Q: The target is a Regulator of ribonuclease activity B domain-containing protein from Burkholderiales.

Target sequence: MRKIIVAMAVLFLSTAYADRDALVIQALIANGSDTSKVHEIDFFLDFENLTQANVVAESMESQGFSVKVFENEDQTATIEAKKSLIPTLDNIHRISSYLDKLTTKHGGSYDGWGTEIVE

Starting minibinder: PEIKERINRIGGIEIRFLVPKPPGGVAVIPVAVEVNADLEEALELIRDFIFEQFKDELSEREIEKVVRRVQSRVKEEVERARRAQ

Folding the sequences together gives this model.
Amino acid sequence: MRKIIVAMAVLFLSTAYADRDALVIQALIANGSDTSKVHEIDFFLDFENLTQANVVAESMESQGFSVKVFENEDQTATIEAKKSLIPTLDNIHRISSYLDKLTTKHGGSYDGWGTEIVE
Amino acid sequence: PEIKERINRIGGIEIRFLVPKPPGGVAVIPVAVEVNADLEEALELIRDFIFEQFKDELSEREIEKVVRRVQSRVKEEVERARRAQ
Repeated sequence: MRKIIVAMAVLFLSTAYADRDALVIQALIANGSDTSKVHEIDFFLDFENLTQANVVAESMESQGFSVKVFENEDQTATIEAKKSLIPTLDNIHRISSYLDKLTTKHGGSYDGWGTEIVE
Repeated sequence: PEIKERINRIGGIEIRFLVPKPPGGVAVIPVAVEVNADLEEALELIRDFIFEQFKDELSEREIEKVVRRVQSRVKEEVERARRAQ
């Protein structure tokens, strides 16, 4: 007998004028994550097409990210890139700055990051 | 705590994800799934729940982003747990 239990509690955190990376770190802490520990972090990037995404994915792989590339039905593309690190604001900002520059150069956008709660 | 106890009793996986959610926010999505569950069925149920949760707030394209982000992580965690058995 197989059972699938999906329990969802949505916590919406949004500010009109906030550091997005600080917001996610605050949400991690508020939900019981120990931000002094290594987290397996997902970074999300959007592109107008698969060609742009593949160029960026290759560059990110050379920088130690584990990447997955998805093509959408409308021909746009998405990267889900993974890297393990301690999620300090400085560490995340360094990556955010790198991703913002890389995606802007190749016609994409950096859509933020997420991770699992690590207690 | 009652959900956690049920998962421990059946040998399941409990995961709490933080994923980006438009506009500029984050959603906290707890998922519980049995290690031996039919993965395709579990992922489709997760998709249905996320669509229902956000259908009045987000566009279909925005919801699809959240769905993919959660499904990708659940798949990885289930596969990881199966390898550890």

A: All structures and effects here come from computation, not experiment.

Q: What does F54W+R69F do to the binder?

A: It is predicted to boost binding and becomes the parent sequence. On the binder's third helix, Phe69 gives up arginine's salt bridge to target Asp111 but packs more broadly, against target Asp42, Phe44, Gly114 and Thr115. Trp54, on the second helix, loses contact with target Val10. The broader packing may explain the gain, though neither edit is isolated.

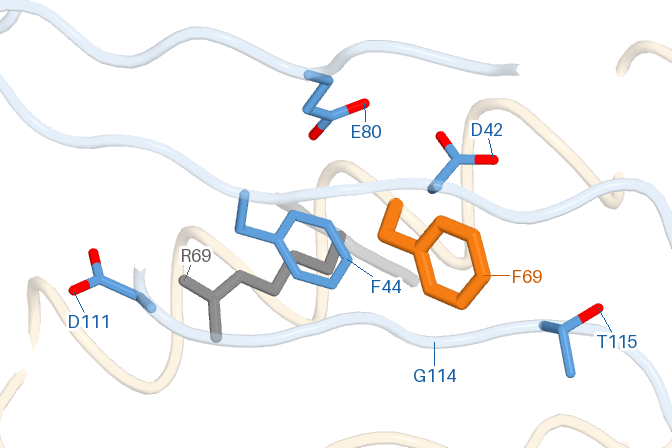
R69F beside target Asp42, Phe44 and Asp111, with the old side chain gray, the new one orange and target residues blue. Only one of the repeated predictions is pictured each time, with dashes for its possible hydrogen bonds; the text follows the consensus of the predictions, so the two can differ.

Q: What about V28E+A32P+F69R?

A: Affinity is expected to drop sharply, and the binder sits differently. Its second strand loses backbone hydrogen bonds to target Val10 and Val6, plausibly in part because proline has no amide hydrogen to donate. Binder Arg69 regains target Asp111.

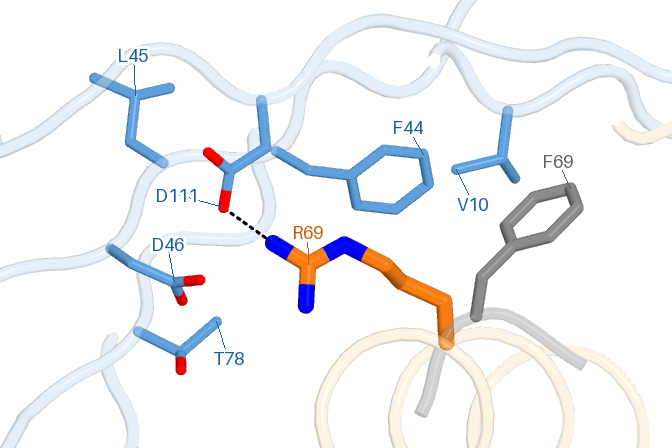
F69R near target Phe44 and Asp111, with the old binder laid onto the new pose.

Q: And F17Y+L18I+A32M?

A: These are predicted to diminish binding greatly. On the binder's first strand, Tyr17 trades target Glu116 for contacts including a hydrogen bond to Asp42, and Ile18 extends its packing to target Asn31 and Ile117. Binder Met32 still touches target Val6 but loses their backbone bond. These contacts do not readily explain so large a loss.

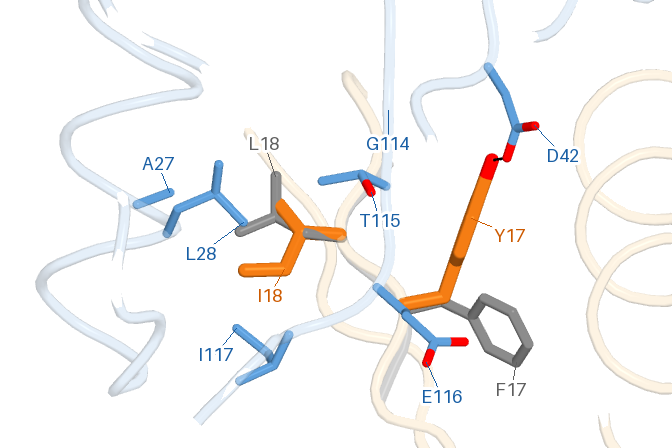
L18I and F17Y with target Ala27, Leu28, Asp42 and Glu116.

Q: How does F17Y+V19L fare?

A: It is expected to reduce affinity severely. The binder shifts, leaving Tyr17 without a steady partner and Leu19 only grazing target Asn31. Neighboring binder Pro20 loses target Phe44 and Trp113, suggesting that the first strand is unseated.

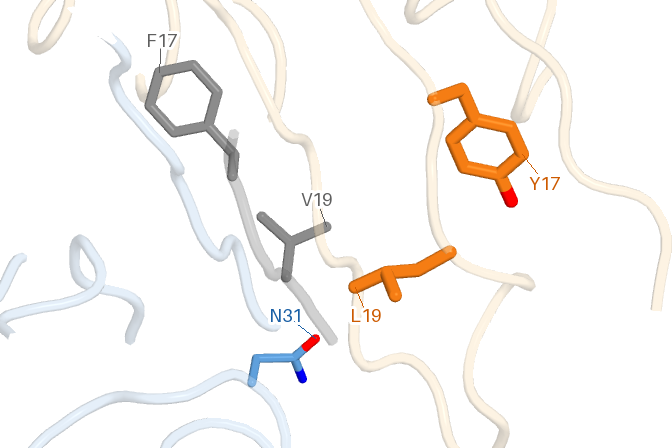
F17Y and V19L near target Asn31, with the old binder laid onto the new pose.

Q: What comes of A32M+E77R?

A: The pair is expected to enhance affinity and is carried forward. On the binder's third helix, Arg77 turns a like-charge encounter with target Glu116 into a salt bridge, and Arg73 gains a bridge to target Glu40. Binder Met32 loses its hold on target Val6, so the charge reversal is the likelier cause.

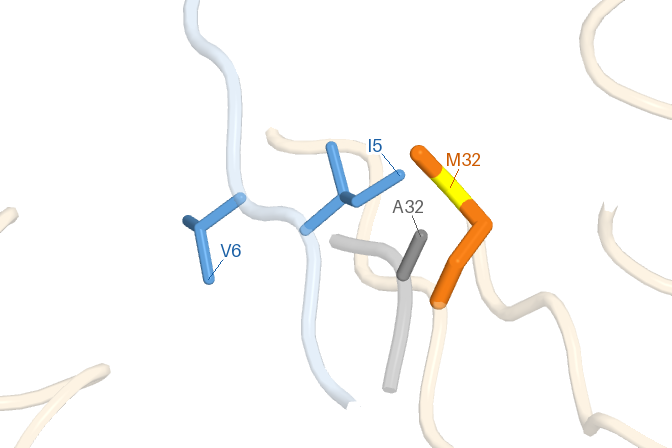
A32M beside target Ile5 and Val6.

Q: What happens with A27T+W54M+F69N?

A: They are predicted to diminish binding steeply. Binder Asn69 hydrogen-bonds to target Asp42 and keeps Phe44 but loses Gly114 and Thr115, perhaps being too small to cover this patch. Binder Met54 picks up target Met8, while Thr27 stays peripheral.

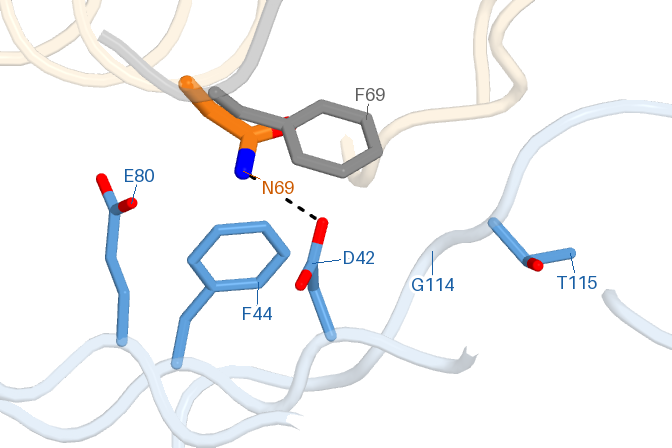
F69N with target Asp42, Phe44, Gly114 and Thr115.

Q: And L18N+R61M?

A: This pair is expected to reduce affinity. Binder Asn18 keeps the backbone bond to target Thr115 and touches Leu28, but loses Ala27. A polar side chain probably suits this nonpolar helix face poorly. Binder Met61 adds packing on target Asn72 and Asp74.

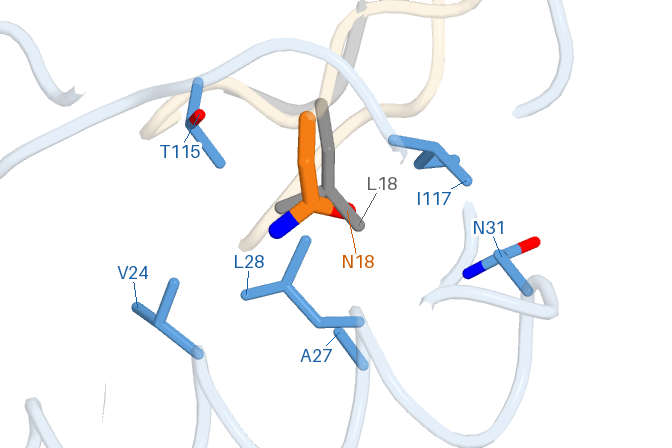
L18N beside target Ala27, Leu28 and Thr115.

Q: What is the effect of A37D+F49W+R73Q?

A: Predicted binding falls a long way. Neutral Gln73 forfeits the binder's salt bridges to target Glu40, Asp42 and Glu116, the likeliest cost. In a binder loop, Asp37 trades target Lys3 for a bridge to Arg2, while binder Trp49 keeps phenylalanine's partners.

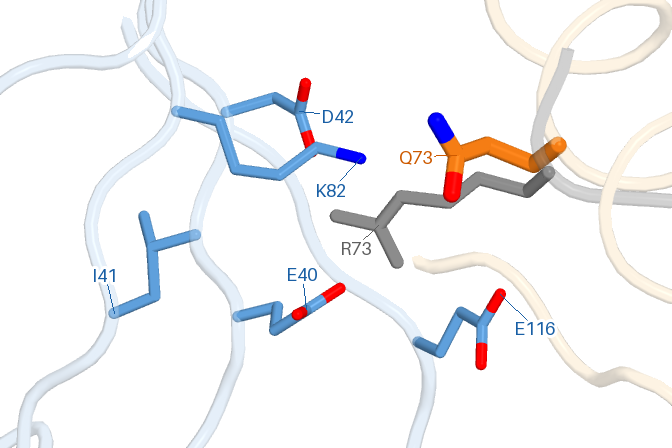
R73Q with target Glu40, Asp42 and Glu116.

Q: How about R16L+L45E?

A: Affinity is expected to stay about the same, so the parent sequence stands. Binder Leu16 loses target Asn31 and the Glu119 salt bridge, yet keeps its packing and backbone bond with Ile117. Binder Glu45 gains target Ile4. Either the lost contacts matter little or the gains offset them.

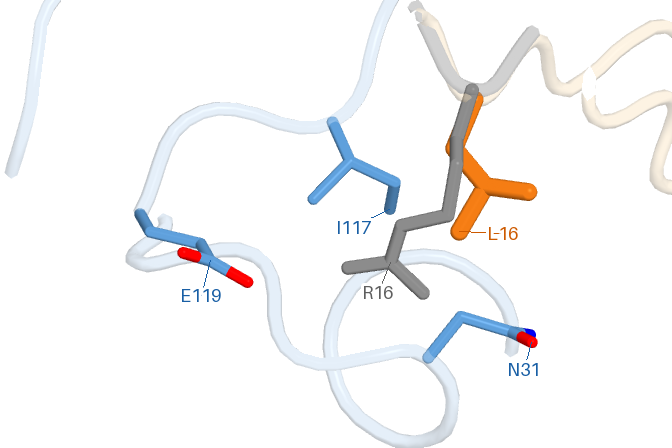
R16L near target Asn31, Ile117 and Glu119.

Q: What does P30Q+R61Y+F69L do?

A: It is predicted to diminish binding substantially, with a shifted pose. Binder Leu69 loses target Phe44 and Thr115, while Gln30 adds target Ile5 and Tyr61 engages target Asp74. The binder's second strand gains backbone bonds, but its first loses one to target Ile117, apparently a poor exchange.

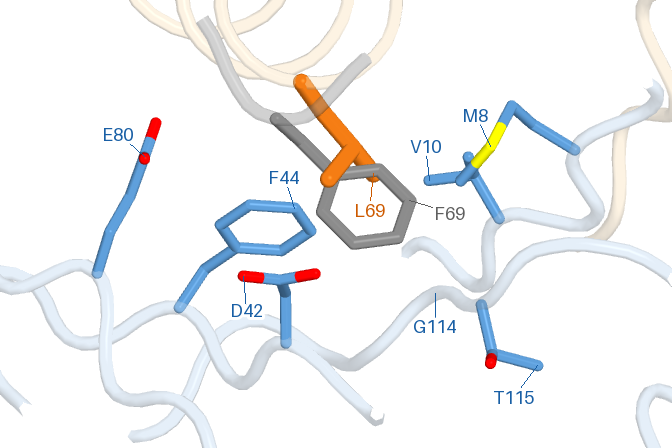
F69L with target Met8, Asp42, Phe44 and Gly114.

Q: And E34D+Q53K+R73M?

A: A large drop in affinity is expected. Binder Met73 cannot form arginine's salt bridges with the target's acidic cluster, echoing the glutamine trial. The shorter binder Asp34 scarcely reaches target Lys3, and position 53 has no steady partner before or after.

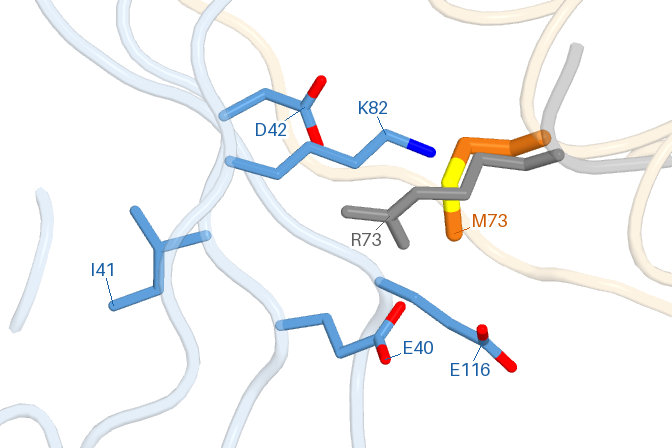
R73M beside target Glu40, Asp42 and Glu116.

Q: What follows from F69L+R77K?

A: Together they are predicted to diminish binding. Binder Lys77 preserves the bridge to target Glu116, whereas Leu69 keeps only target Asp42 among phenylalanine's partners. That points to the reduced packing.

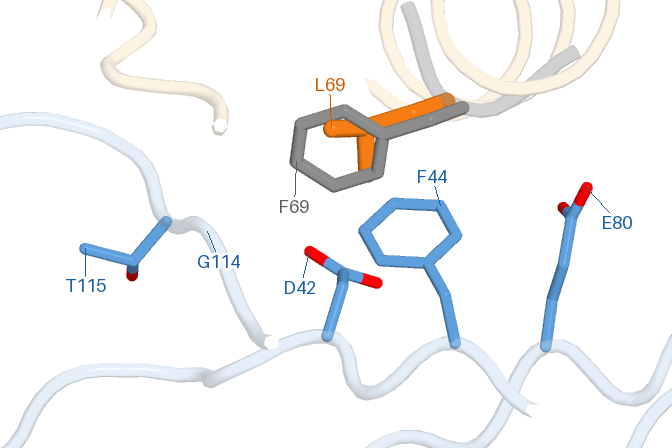
F69L near target Asp42, Phe44, Gly114 and Thr115.

Q: How does L18D+F69Y turn out?

A: It is expected to reduce affinity drastically. The binder shifts, and Asp18 loses target Ala27, Leu28 and Thr115, probably because a charge is unwelcome against that nonpolar surface. Binder Tyr69 hydrogen-bonds to target Asp42 and keeps Phe44, but leaves Gly114 and Thr115.

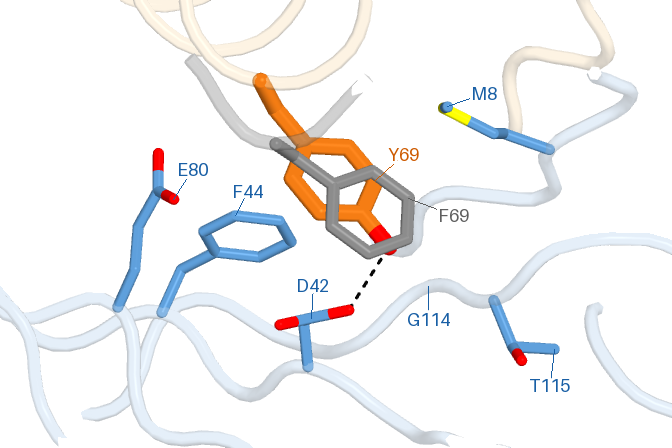
F69Y with target Met8, Asp42, Phe44 and Glu80.

Q: What about F17Y+P30R+F69R?

A: This combination is predicted to boost binding and becomes the parent sequence. Binder Tyr17 hydrogen-bonds to target Asp42 and packs on Thr115 and Glu116, while binder Arg69 touches target Phe44 and bridges to Asp111. Binder Arg30 makes a backbone bond with target Ala7, plausibly through the amide hydrogen proline lacks. F17Y and F69R also appear in losing trials, so context seems to matter.

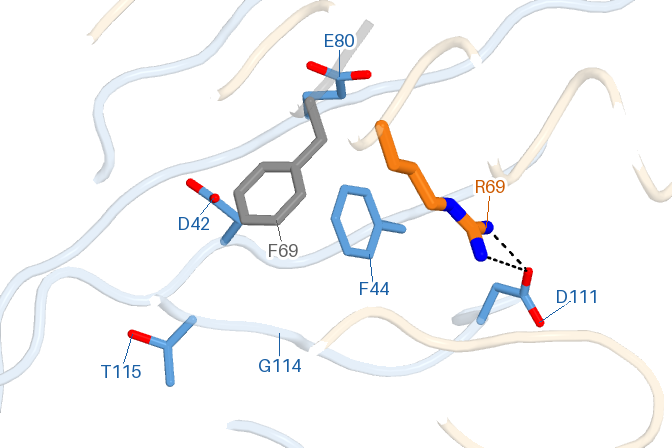
F69R beside target Asp42, Phe44 and Asp111.

Q: And M32I+V33I+R61F?

A: Predicted binding is essentially unchanged, and the edits are not kept. Binder Ile32 loses the backbone bond to target Ile5, Ile33 remains marginal, and Phe61 drops the salt bridge to target Asp74. Those contacts seem dispensable here.

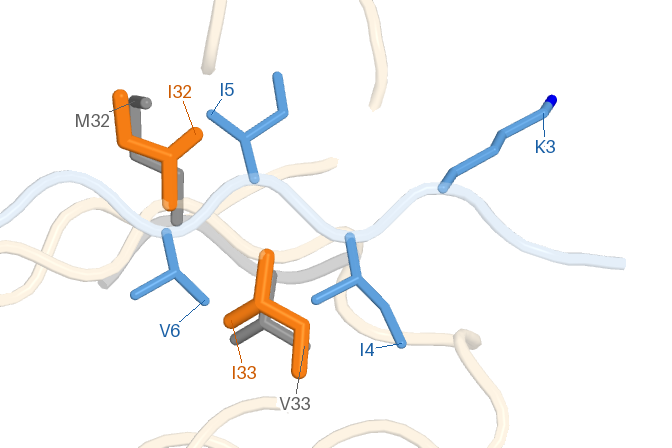
M32I and V33I near target Ile4, Ile5 and Val6.

Q: What does F49Y+E57Q+E76W do?

A: It is expected to leave affinity much as it is, so the parent sequence stays. Binder Tyr49 still packs on target Ala7, and Gln57 loses only a glancing contact. Binder Trp76 swaps salt bridges to target Lys68 and Lys82 for packing on Glu40 and Lys82, seemingly an even trade.

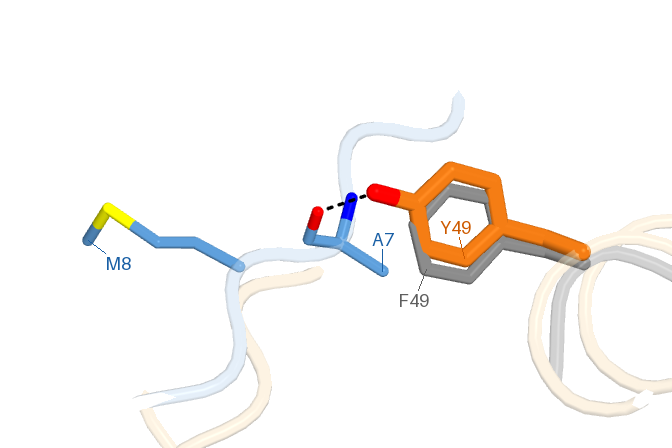
F49Y with target Ala7 and Met8.

Q: Which design is best overall?

A: The one carrying F17Y+P30R+A32M+F54W+E77R, with position 69 back to arginine. Its modelled interface is confident, and it is predicted to bind far better than the start.

Final sequence: PEIKERINRIGGIEIRYLVPKPPGGVAVIRVMVEVNADLEEALELIRDFIFEQWKDELSEREIEKVVRRVQSRVKERVERARRAQ

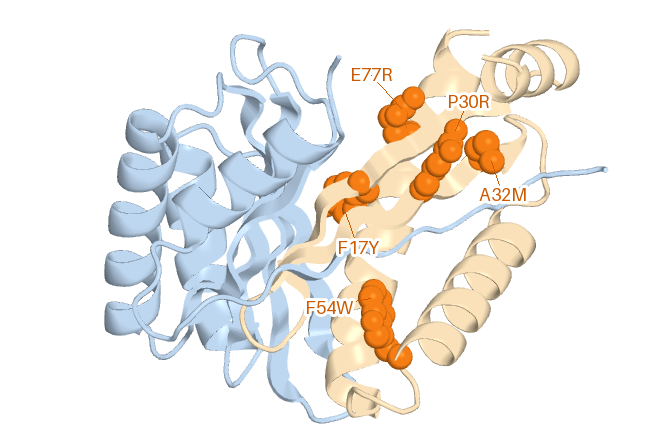
The final complex, with the target pale blue, the binder pale orange and side chains that differ from the start as orange spheres.

Q: What does this target want from a binder?

A: The predictions favor positive charge on the binder's third helix, with Arg73 facing target Glu40, Asp42 and Glu116, and Arg77 also facing Glu116. Binder position 69 does best with phenylalanine spread over target Phe44, Gly114 and Thr115, or arginine reaching Asp111 in the company of binder Tyr17 and Arg30.

They also favor a first strand paired with target Thr115 and Ile117, with hydrophobic binder Leu18 against the target helix and Pro20 on target Phe44 and Trp113. The second strand does well with backbone bonds to the target's N-terminal stretch, while binder positions 16, 61 and 76 appear tolerant.

The changes to avoid in the binder are a neutral residue at 73, a polar or acidic one at 18, leucine or asparagine at 69, and proline at 32, though each is seen only alongside other edits.